# Tuning a minibinder against an HPF/RaiA family protein

The starting design is an 89-residue minibinder that lays one strand alongside a strand of its target and rests its first helix against a target helix. The target is an HPF/RaiA family ribosome-associated protein from Pseudomonadota.

Target sequence: MDTRRVEIQFRHLPPSDAIKEAVRRFFNKLNGLPCSVERCSVRLASERAEPLCGGPYFVHVEVELQGQELAIDQASDVDVYVALLNALRDMHEMVRAAGSKRRCAA

Starting binder: SIIEVLENVIAIALMPRRRNVSVRQRLPGGLSLAVRIRDGRPRLSATLRDPESGAETEVSVEMSIEDLRALLRAVSALVREMRRRRRRQ

Here is the predicted structure of the unmutated complex.
């Protein structure tokens, strides 16, 4: 078990086990690709410092892929789970695109 | 390598939508190269960290996708020429 390679931060909103599980499942899916993903970091934040407001929420995803850092800088939605899933889907597409080039460069 | 960064950035910039993304690579000598895409507009930045003082200098320039392709071609040509010179020496 290597949870040190996955970092999840909640800023101005309460932590959620459902979100943590979704991120961990995403990281496992990335590790099934033929490219070497070394680290994944997800930060979720409310727009305001007041966590009682109902969004919008912002999600930032970073992945380290063989010395390069890929990032979804800011995905947003009034529903934090929708923002998260959109960011994760986008990152998966980015990693797959970058990974296909690496097999050619070797 | 810088070539792989540029190839990845171009591939990502050609994806159909949503474009608040970035790719970063640390390079030797305290240099960091990044391309950030915001609202479909790429921006190349280079950050150099002075190892003695720790001070950082950043230079950035907005680039089109065609500018990024031209940069990739130029860097590739330079790397090939440098390899030819090394073999002859």
């Amino acid at each position: 078990m290597d949870t040190r390679r996955v970092e999840i931060q909640f800023r101005h909103l309460p932590p959620s086990d459902a979100i943590k599980e979704a991120v961990r499942r995403f990281f496992n899916k990335l590790n099934g690709l033929p490219c070497s993903v070394e680290r994944c970091s997800v930060r979720l934040a409310s727009e305001r410092a007041e966590p009682l407001c109902g969004g919008p929420y912002f999600v930032h995803v970073e992945v380290e892929l063989q010395g390069q850092e890929l990032a979804i800088d800011q995905a947003s939605d009034v529903d934090v789970y929708v923002a998260l899933l959109n960011a994760l889907r986008d990152m998966h597409e980015m990693v797959r695109a970058a990974g296909s080039k690496r097999r050619c460069a070797a | 390598s810088i070539i792989e960064v540029l190839e990845n950035v171009i591939a990502i910039a050609l994806m159909p939508r949503r474009r608040n993304v970035s790719v970063r690579q640390r390079l030797p000598g305290g240099l960091s190269l990044a391309v950030r895409i915001r609202d479909g507009r790429p921006r190349l930045s280079a950050t150099l960290r002075d190892p003695e003082s720790g001070a950082e200098t950043e230079v950035s320039v907005e680039m089109s996708i065609e500018d990024l392709r031209a940069l990739l071609r130029a860097v590739s040509a330079l790397v090939r020429e440098m390899r030819r010179r090394r073999r002859r020496q």

Binder residues N20, S22 and R24, in strand 1, form backbone hydrogen bonds with the target's D73, A71 and E69. The binder's I12, M15 and V21 gather around the target's M94, while its R17, R24 and R36 form salt bridges with the target's D90, E69 and D73.

All structures and outcomes here are computed, so a prediction decides each comparison and nothing is measured. Every round changes the binder and compares it with the baseline, the best design so far.

## Helix 1 and strand 1

Are M15V in helix 1 and S22Y in strand 1 beneficial, detrimental or neutral? Detrimental, by prediction. M15 lay against the target's E93 and M94, and S22 hydrogen-bonded to its D73. The variant cannot be placed reliably, so its contacts offer no explanation.

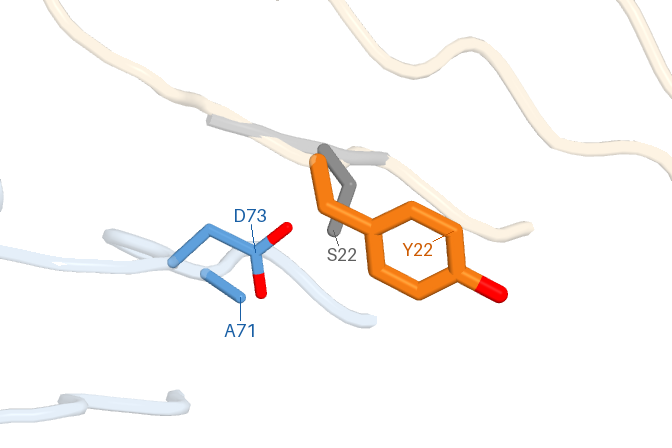
S22Y near the target's A71 and D73, with the old side chain gray, the new one orange and target residues blue. Throughout, dashed lines are the polar contacts of just the one model drawn; the discussion ignores those that don't recur across predictions.

What do S22L and V23A, both in strand 1, do to affinity? They raise predicted affinity greatly and become the baseline. L22 gives up the hydrogen bond to the target's D73 but keeps its backbone pairing and leans on E69. A23 only grazes the target's L70, which valine touched. The binder's P16 also settles against the target's I72 and D90, so the gain may reflect a better overall fit.

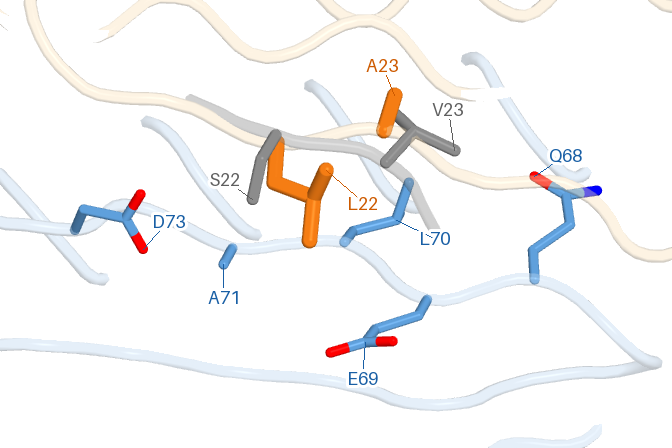
S22L and V23A with target residues Q68, E69, L70, A71 and D73.

What are N8D in helix 1 and L22F likely to do to binding? Likely nothing, the prediction says, and the baseline stands. D8 reaches the target's K101 where asparagine had no steady partner, and F22 covers its A71 as well as E69. Extra contact need not mean a better interface.

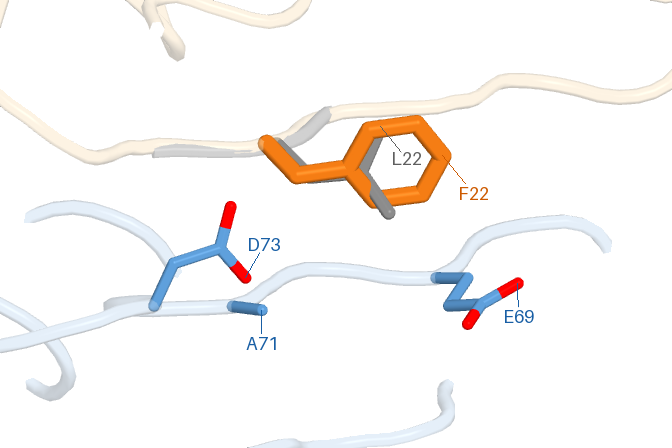
L22F beside the target's E69, A71 and D73.

How should M15F with R24Q rank against the baseline? Far below it, as modelled. M15 touched the target's E93 and A97, and R24 formed a salt bridge with its E69. No dependable arrangement emerges. Glutamine cannot supply the charge, though the rigid ring at 15 could also be responsible.

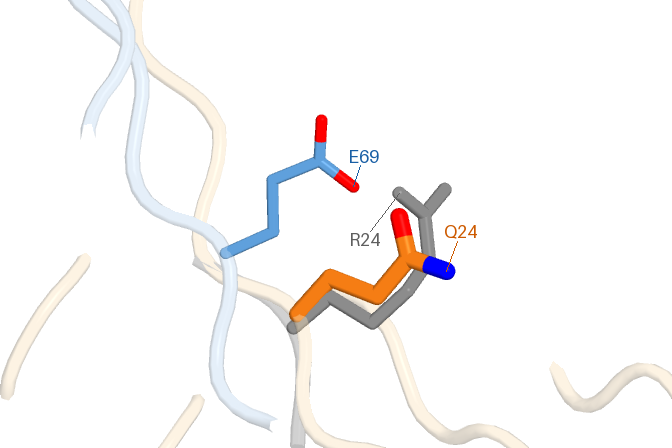
R24Q beside the target's E69.

## The ends of strand 1 and their neighbours

Would a variant with Q25N and R26F, at the end of strand 1, outcompete the baseline? Plausibly it would: it is predicted to bind better and becomes the baseline. N25 stays against the target's Q68. F26 keeps the backbone bond to the target's G67 and trades a salt bridge with E64 for contact with G67 and Q68. A flat ring may suit the exposed backbone around a glycine.

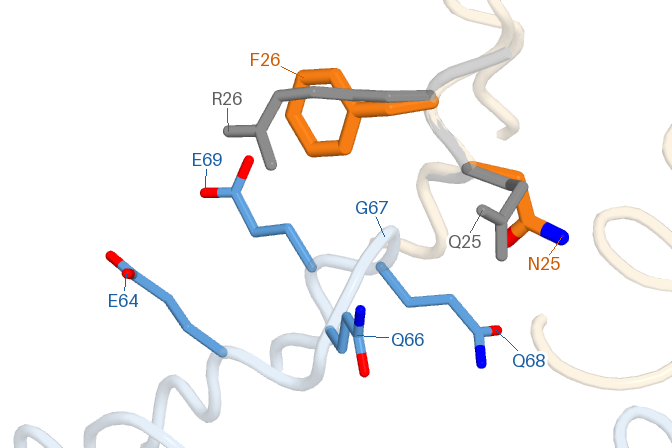
R26F and Q25N with the target's E64, Q66, G67, Q68 and E69.

Do P16R in helix 1 and R36L in strand 2 help, harm or make no difference? They do large harm to predicted binding. R16 gains a salt bridge with the target's D90 but leaves I72 and M94, which proline touched. L36 cannot keep arginine's bridge to the target's D73, and the binder shifts. Losing a nonpolar contact and a charge pair probably outweighs the new bridge.

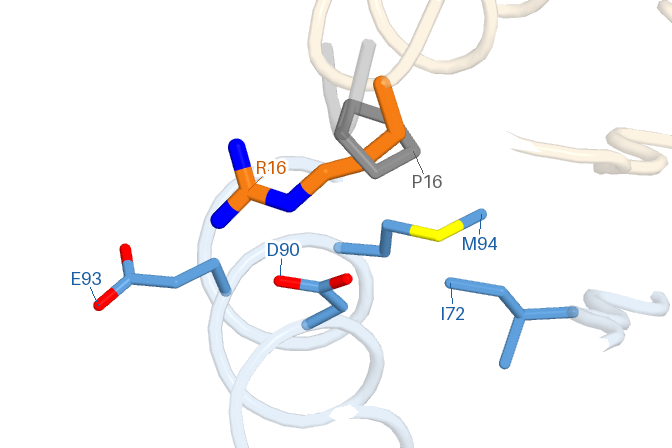
P16R near the target's I72, D90, E93 and M94.

What happens to affinity with I12W in helix 1 and A23R? It falls sharply in the model. W12 adds the target's L70 and A97 to isoleucine's partners, M94 and A98, while R23 reaches its Q68 and L70. Yet the binder's P16 loses the target's D90 and M94, suggesting that the bulkier pair pushes neighbours away.

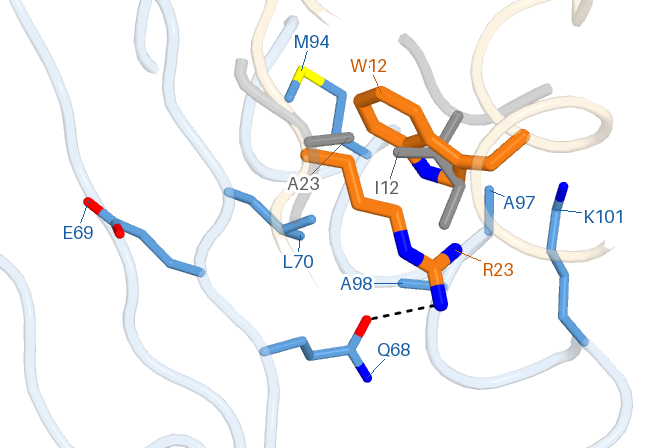
I12W and A23R amid the target's Q68, L70, M94, A97 and A98.

How are P16A and N20Q, the latter at the start of strand 1, likely to affect binding? The prediction is that they greatly diminish it. P16 sat against the target's I72, D90 and M94, and N20 paired with its D73 and touched Q74. The model finds no convincing placement, leaving the cause open.

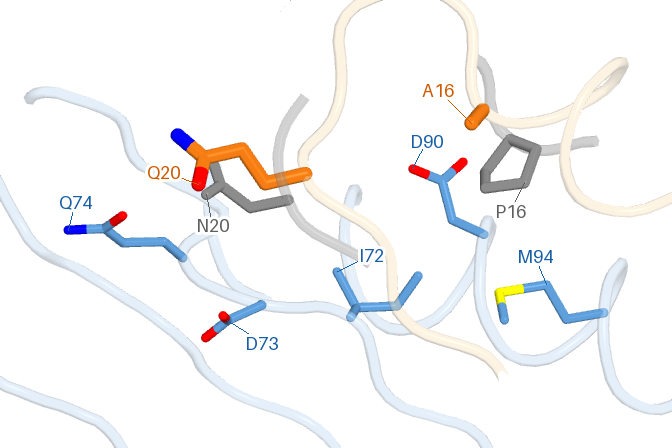
N20Q and P16A with the target's I72, D73, Q74, D90 and M94.

## Across the binder's sheet

Where does L22N with R36V rank? Far below the baseline in predicted binding. N22 retains the backbone bond to the target's A71 but loses leucine's side-chain contacts with E69 and A71. V36 gives up the bridge to the target's D73, and the binder shifts. Both rounds that remove R36 show a shift, hinting that it helps position this baseline.

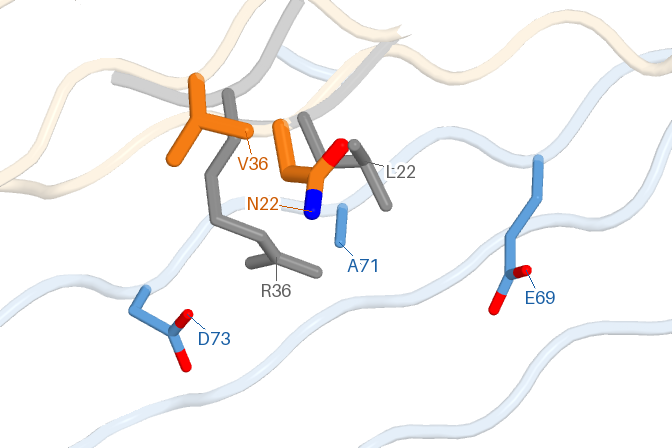
L22N and R36V near the target's E69, A71 and D73.

Would N20D with R24N beat the baseline? No, it is predicted to lose heavily, and no trustworthy complex forms. The original residues paired with the target's D73 and E69. Adding a negative charge near one and removing a positive charge near the other plausibly makes this acidic strand less welcoming.

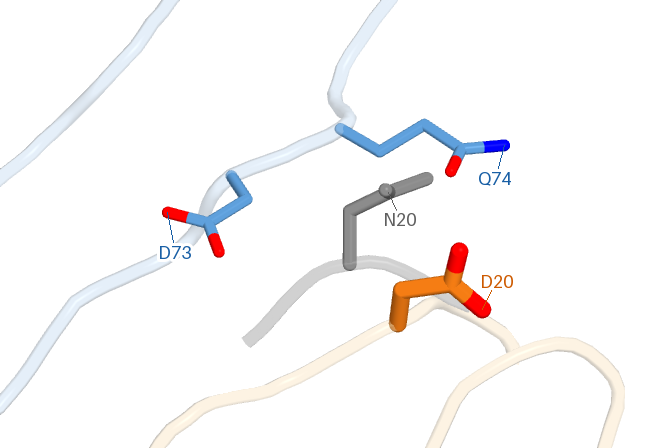
N20D beside the target's D73 and Q74.

Are N25M and the strand 2 change R38E favorable, unfavorable or neutral? Strongly unfavorable, as computed. M25 touches the target's Q68, as asparagine did. R38 only brushed the target's D73, and E38 has no steady partner, but the binder's R36 loses its bridge to D73. The new acid may repel that aspartate or draw R36 away.

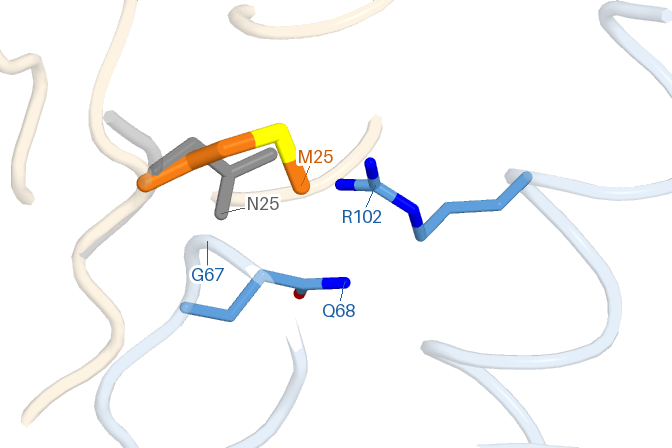
N25M with the target's G67, Q68 and R102.

What do N8Q and L22S do to affinity? They leave predicted affinity about unchanged, and neither is kept. Where asparagine made only fleeting contact, Q8 hydrogen-bonds to the backbone of the target's A98 and touches K101. S22 keeps only its backbone bond to the target's A71. Either the changes offset each other, or leucine matters little here.

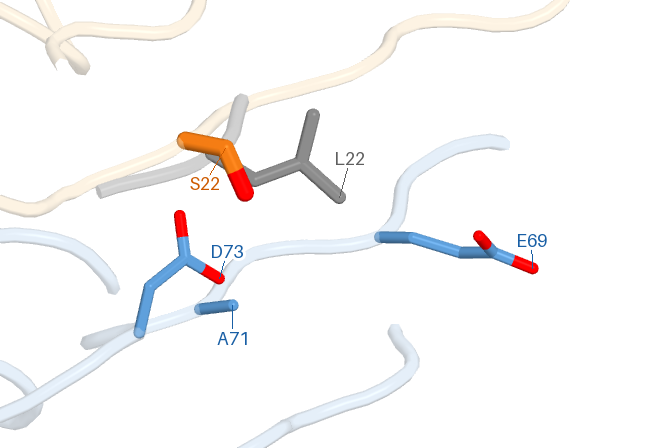
L22S beside the target's E69, A71 and D73.

What is the likely effect of N25L with F26V? Much weaker binding is predicted. N25 and F26 lay against the target's Q68, with the ring also covering G67. Valine offers less surface, but without a reliable complex the loss cannot be assigned to either change.

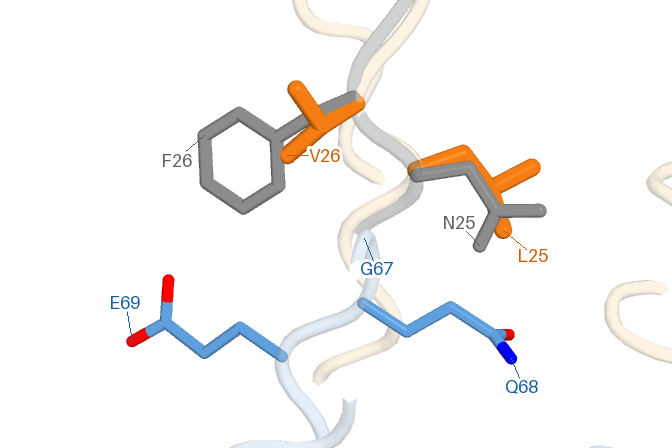
F26V and N25L, laid onto the earlier design's pose, with the target's G67, Q68 and E69.

## The nonpolar patch and the strand beside it

How should P16F with A23V be ranked? Above the baseline in predicted binding, so both changes carry forward. F16 rests on the target's E93 and M94, where proline touched I72, D90 and M94. The restored V23 regains firm contact with the target's L70, and the binder's V21 meets I72. Together they seem to fill the nonpolar patch between the target's strand and helix better.

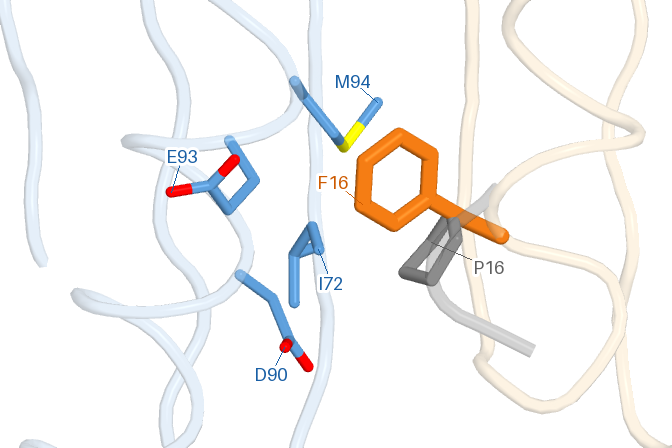
P16F near the target's I72, D90, E93 and M94.

Could F16Y with R24K outcompete this baseline? The model says it would lose by a wide margin. Y16 trades contact with the target's E93 for D90 and hydrogen-bonds to the backbone of M94. K24 keeps its backbone pairing with the target's E69 but loses the salt bridge despite its charge. Arginine's reach may matter, or the hydroxyl may fit poorly in the patch.

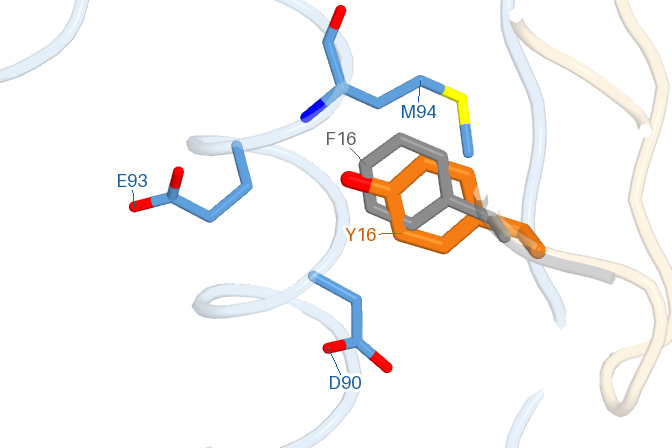
F16Y with the target's D90, E93 and M94.

Are the loop change R19Q and L22N beneficial, detrimental or neutral? Neutral, by prediction, so the baseline stays. Q19 still touches the target's D90, shedding both a salt bridge to it and a like-charge encounter with R89, effects that may cancel. N22 keeps only its backbone bond to the target's A71. The binder's R24 also loses its bridge to the target's E69, so that bridge alone appears dispensable.

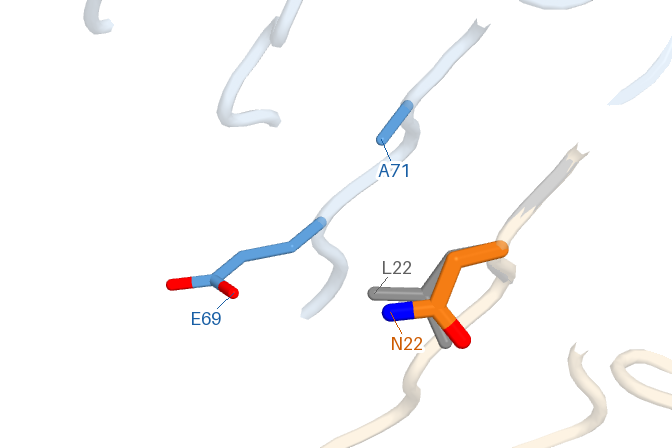
L22N beside the target's E69 and A71.

What do R24Y and the helix 2 change R83G do to affinity? They lower it greatly in the prediction. Y24 still pairs with and touches the target's E69, without a salt bridge. G83 loses a marginal contact with the target's A105. These contacts hardly explain so large a drop, though glycine could destabilize the helix.

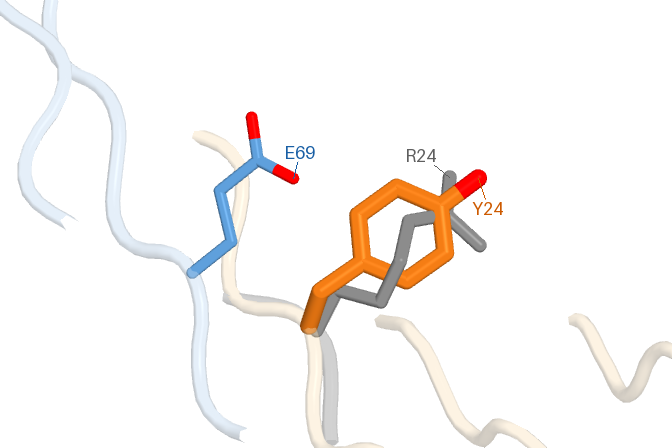
R24Y beside the target's E69.

What are V21T and L22Y, both in strand 1, likely to do to binding? Likely diminish it, according to the model. T21 keeps the target's M94 and hydrogen-bonds to the backbone of A71, but loses I72. Y22 makes the same contacts as leucine. A polar group in the nonpolar patch is a reasonable suspect, although tyrosine at 22 also featured in an earlier loss.

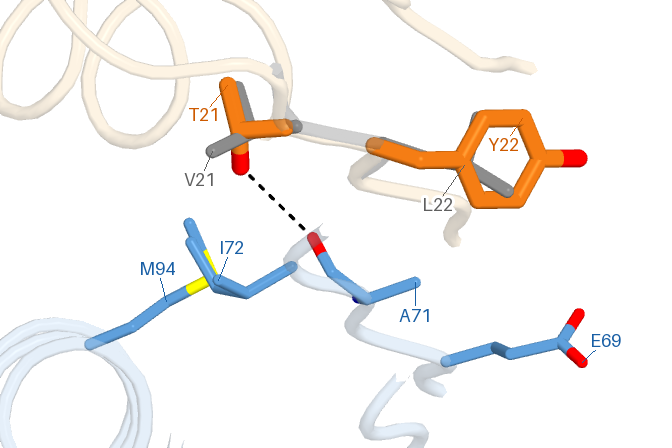
L22Y and V21T with the target's E69, A71, I72 and M94.

Where does F26Y with R38P stand against the baseline? Far below it, as computed. Y26 stays with the target's G67 but exchanges contact with Q68 for a hydrogen bond to E69. P38 removes the bridge that R38 makes to the target's D73 in this baseline. Proline also lacks a backbone hydrogen-bond donor and may distort strand 2.

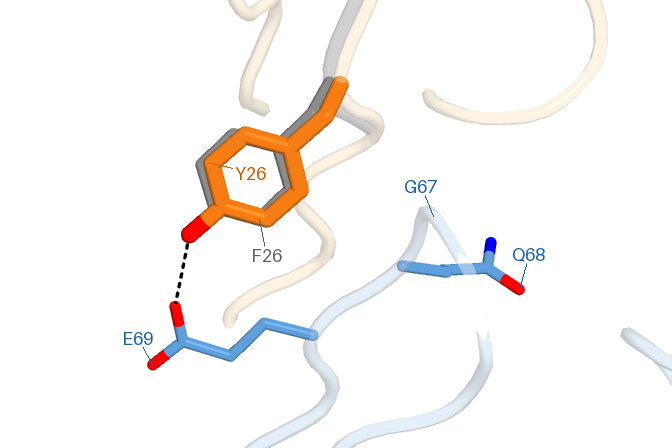
F26Y with the target's G67, Q68 and E69.

## The whole interface

The best design carries P16F, S22L, Q25N and R26F, with position 23 back at valine. It is confidently placed and predicted to bind far better than the start.

Final binder: SIIEVLENVIAIALMFRRRNVLVRNFLPGGLSLAVRIRDGRPRLSATLRDPESGAETEVSVEMSIEDLRALLRAVSALVREMRRRRRRQ

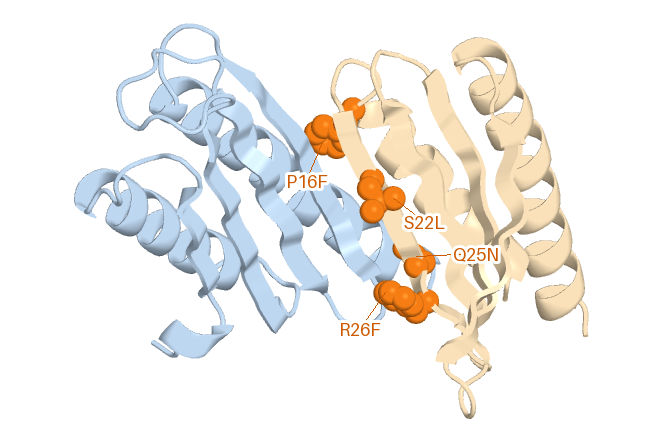
The final complex, with the target pale blue, the binder pale orange and side chains that differ from the start as orange spheres.

Because changes came in pairs, the preferences at single positions are inferences. The predictions favor a binder strand whose positions 20, 22, 24 and 26 pair with the backbone of the target's D73, A71, E69 and G67. Position 22 is fairly forgiving, with phenylalanine, serine and asparagine each appearing in variants level with leucine. Asparagine at 25 and phenylalanine at 26 suit the target's G67 and Q68.

They also favor nonpolar side chains at binder positions 12, 15, 16, 21 and 23, covering the target's L70, I72, M94, A97 and A98, with phenylalanine at 16 and valines at 21 and 23. Facing the target's acidic E69 and D73, they favor arginines at 24, 36 and 38, since every variant replacing one fared far worse.

The predictions argue against crowding the nonpolar patch, adding polar groups to it, placing acids near the target's D73, and putting proline in strand 2 or glycine in helix 2.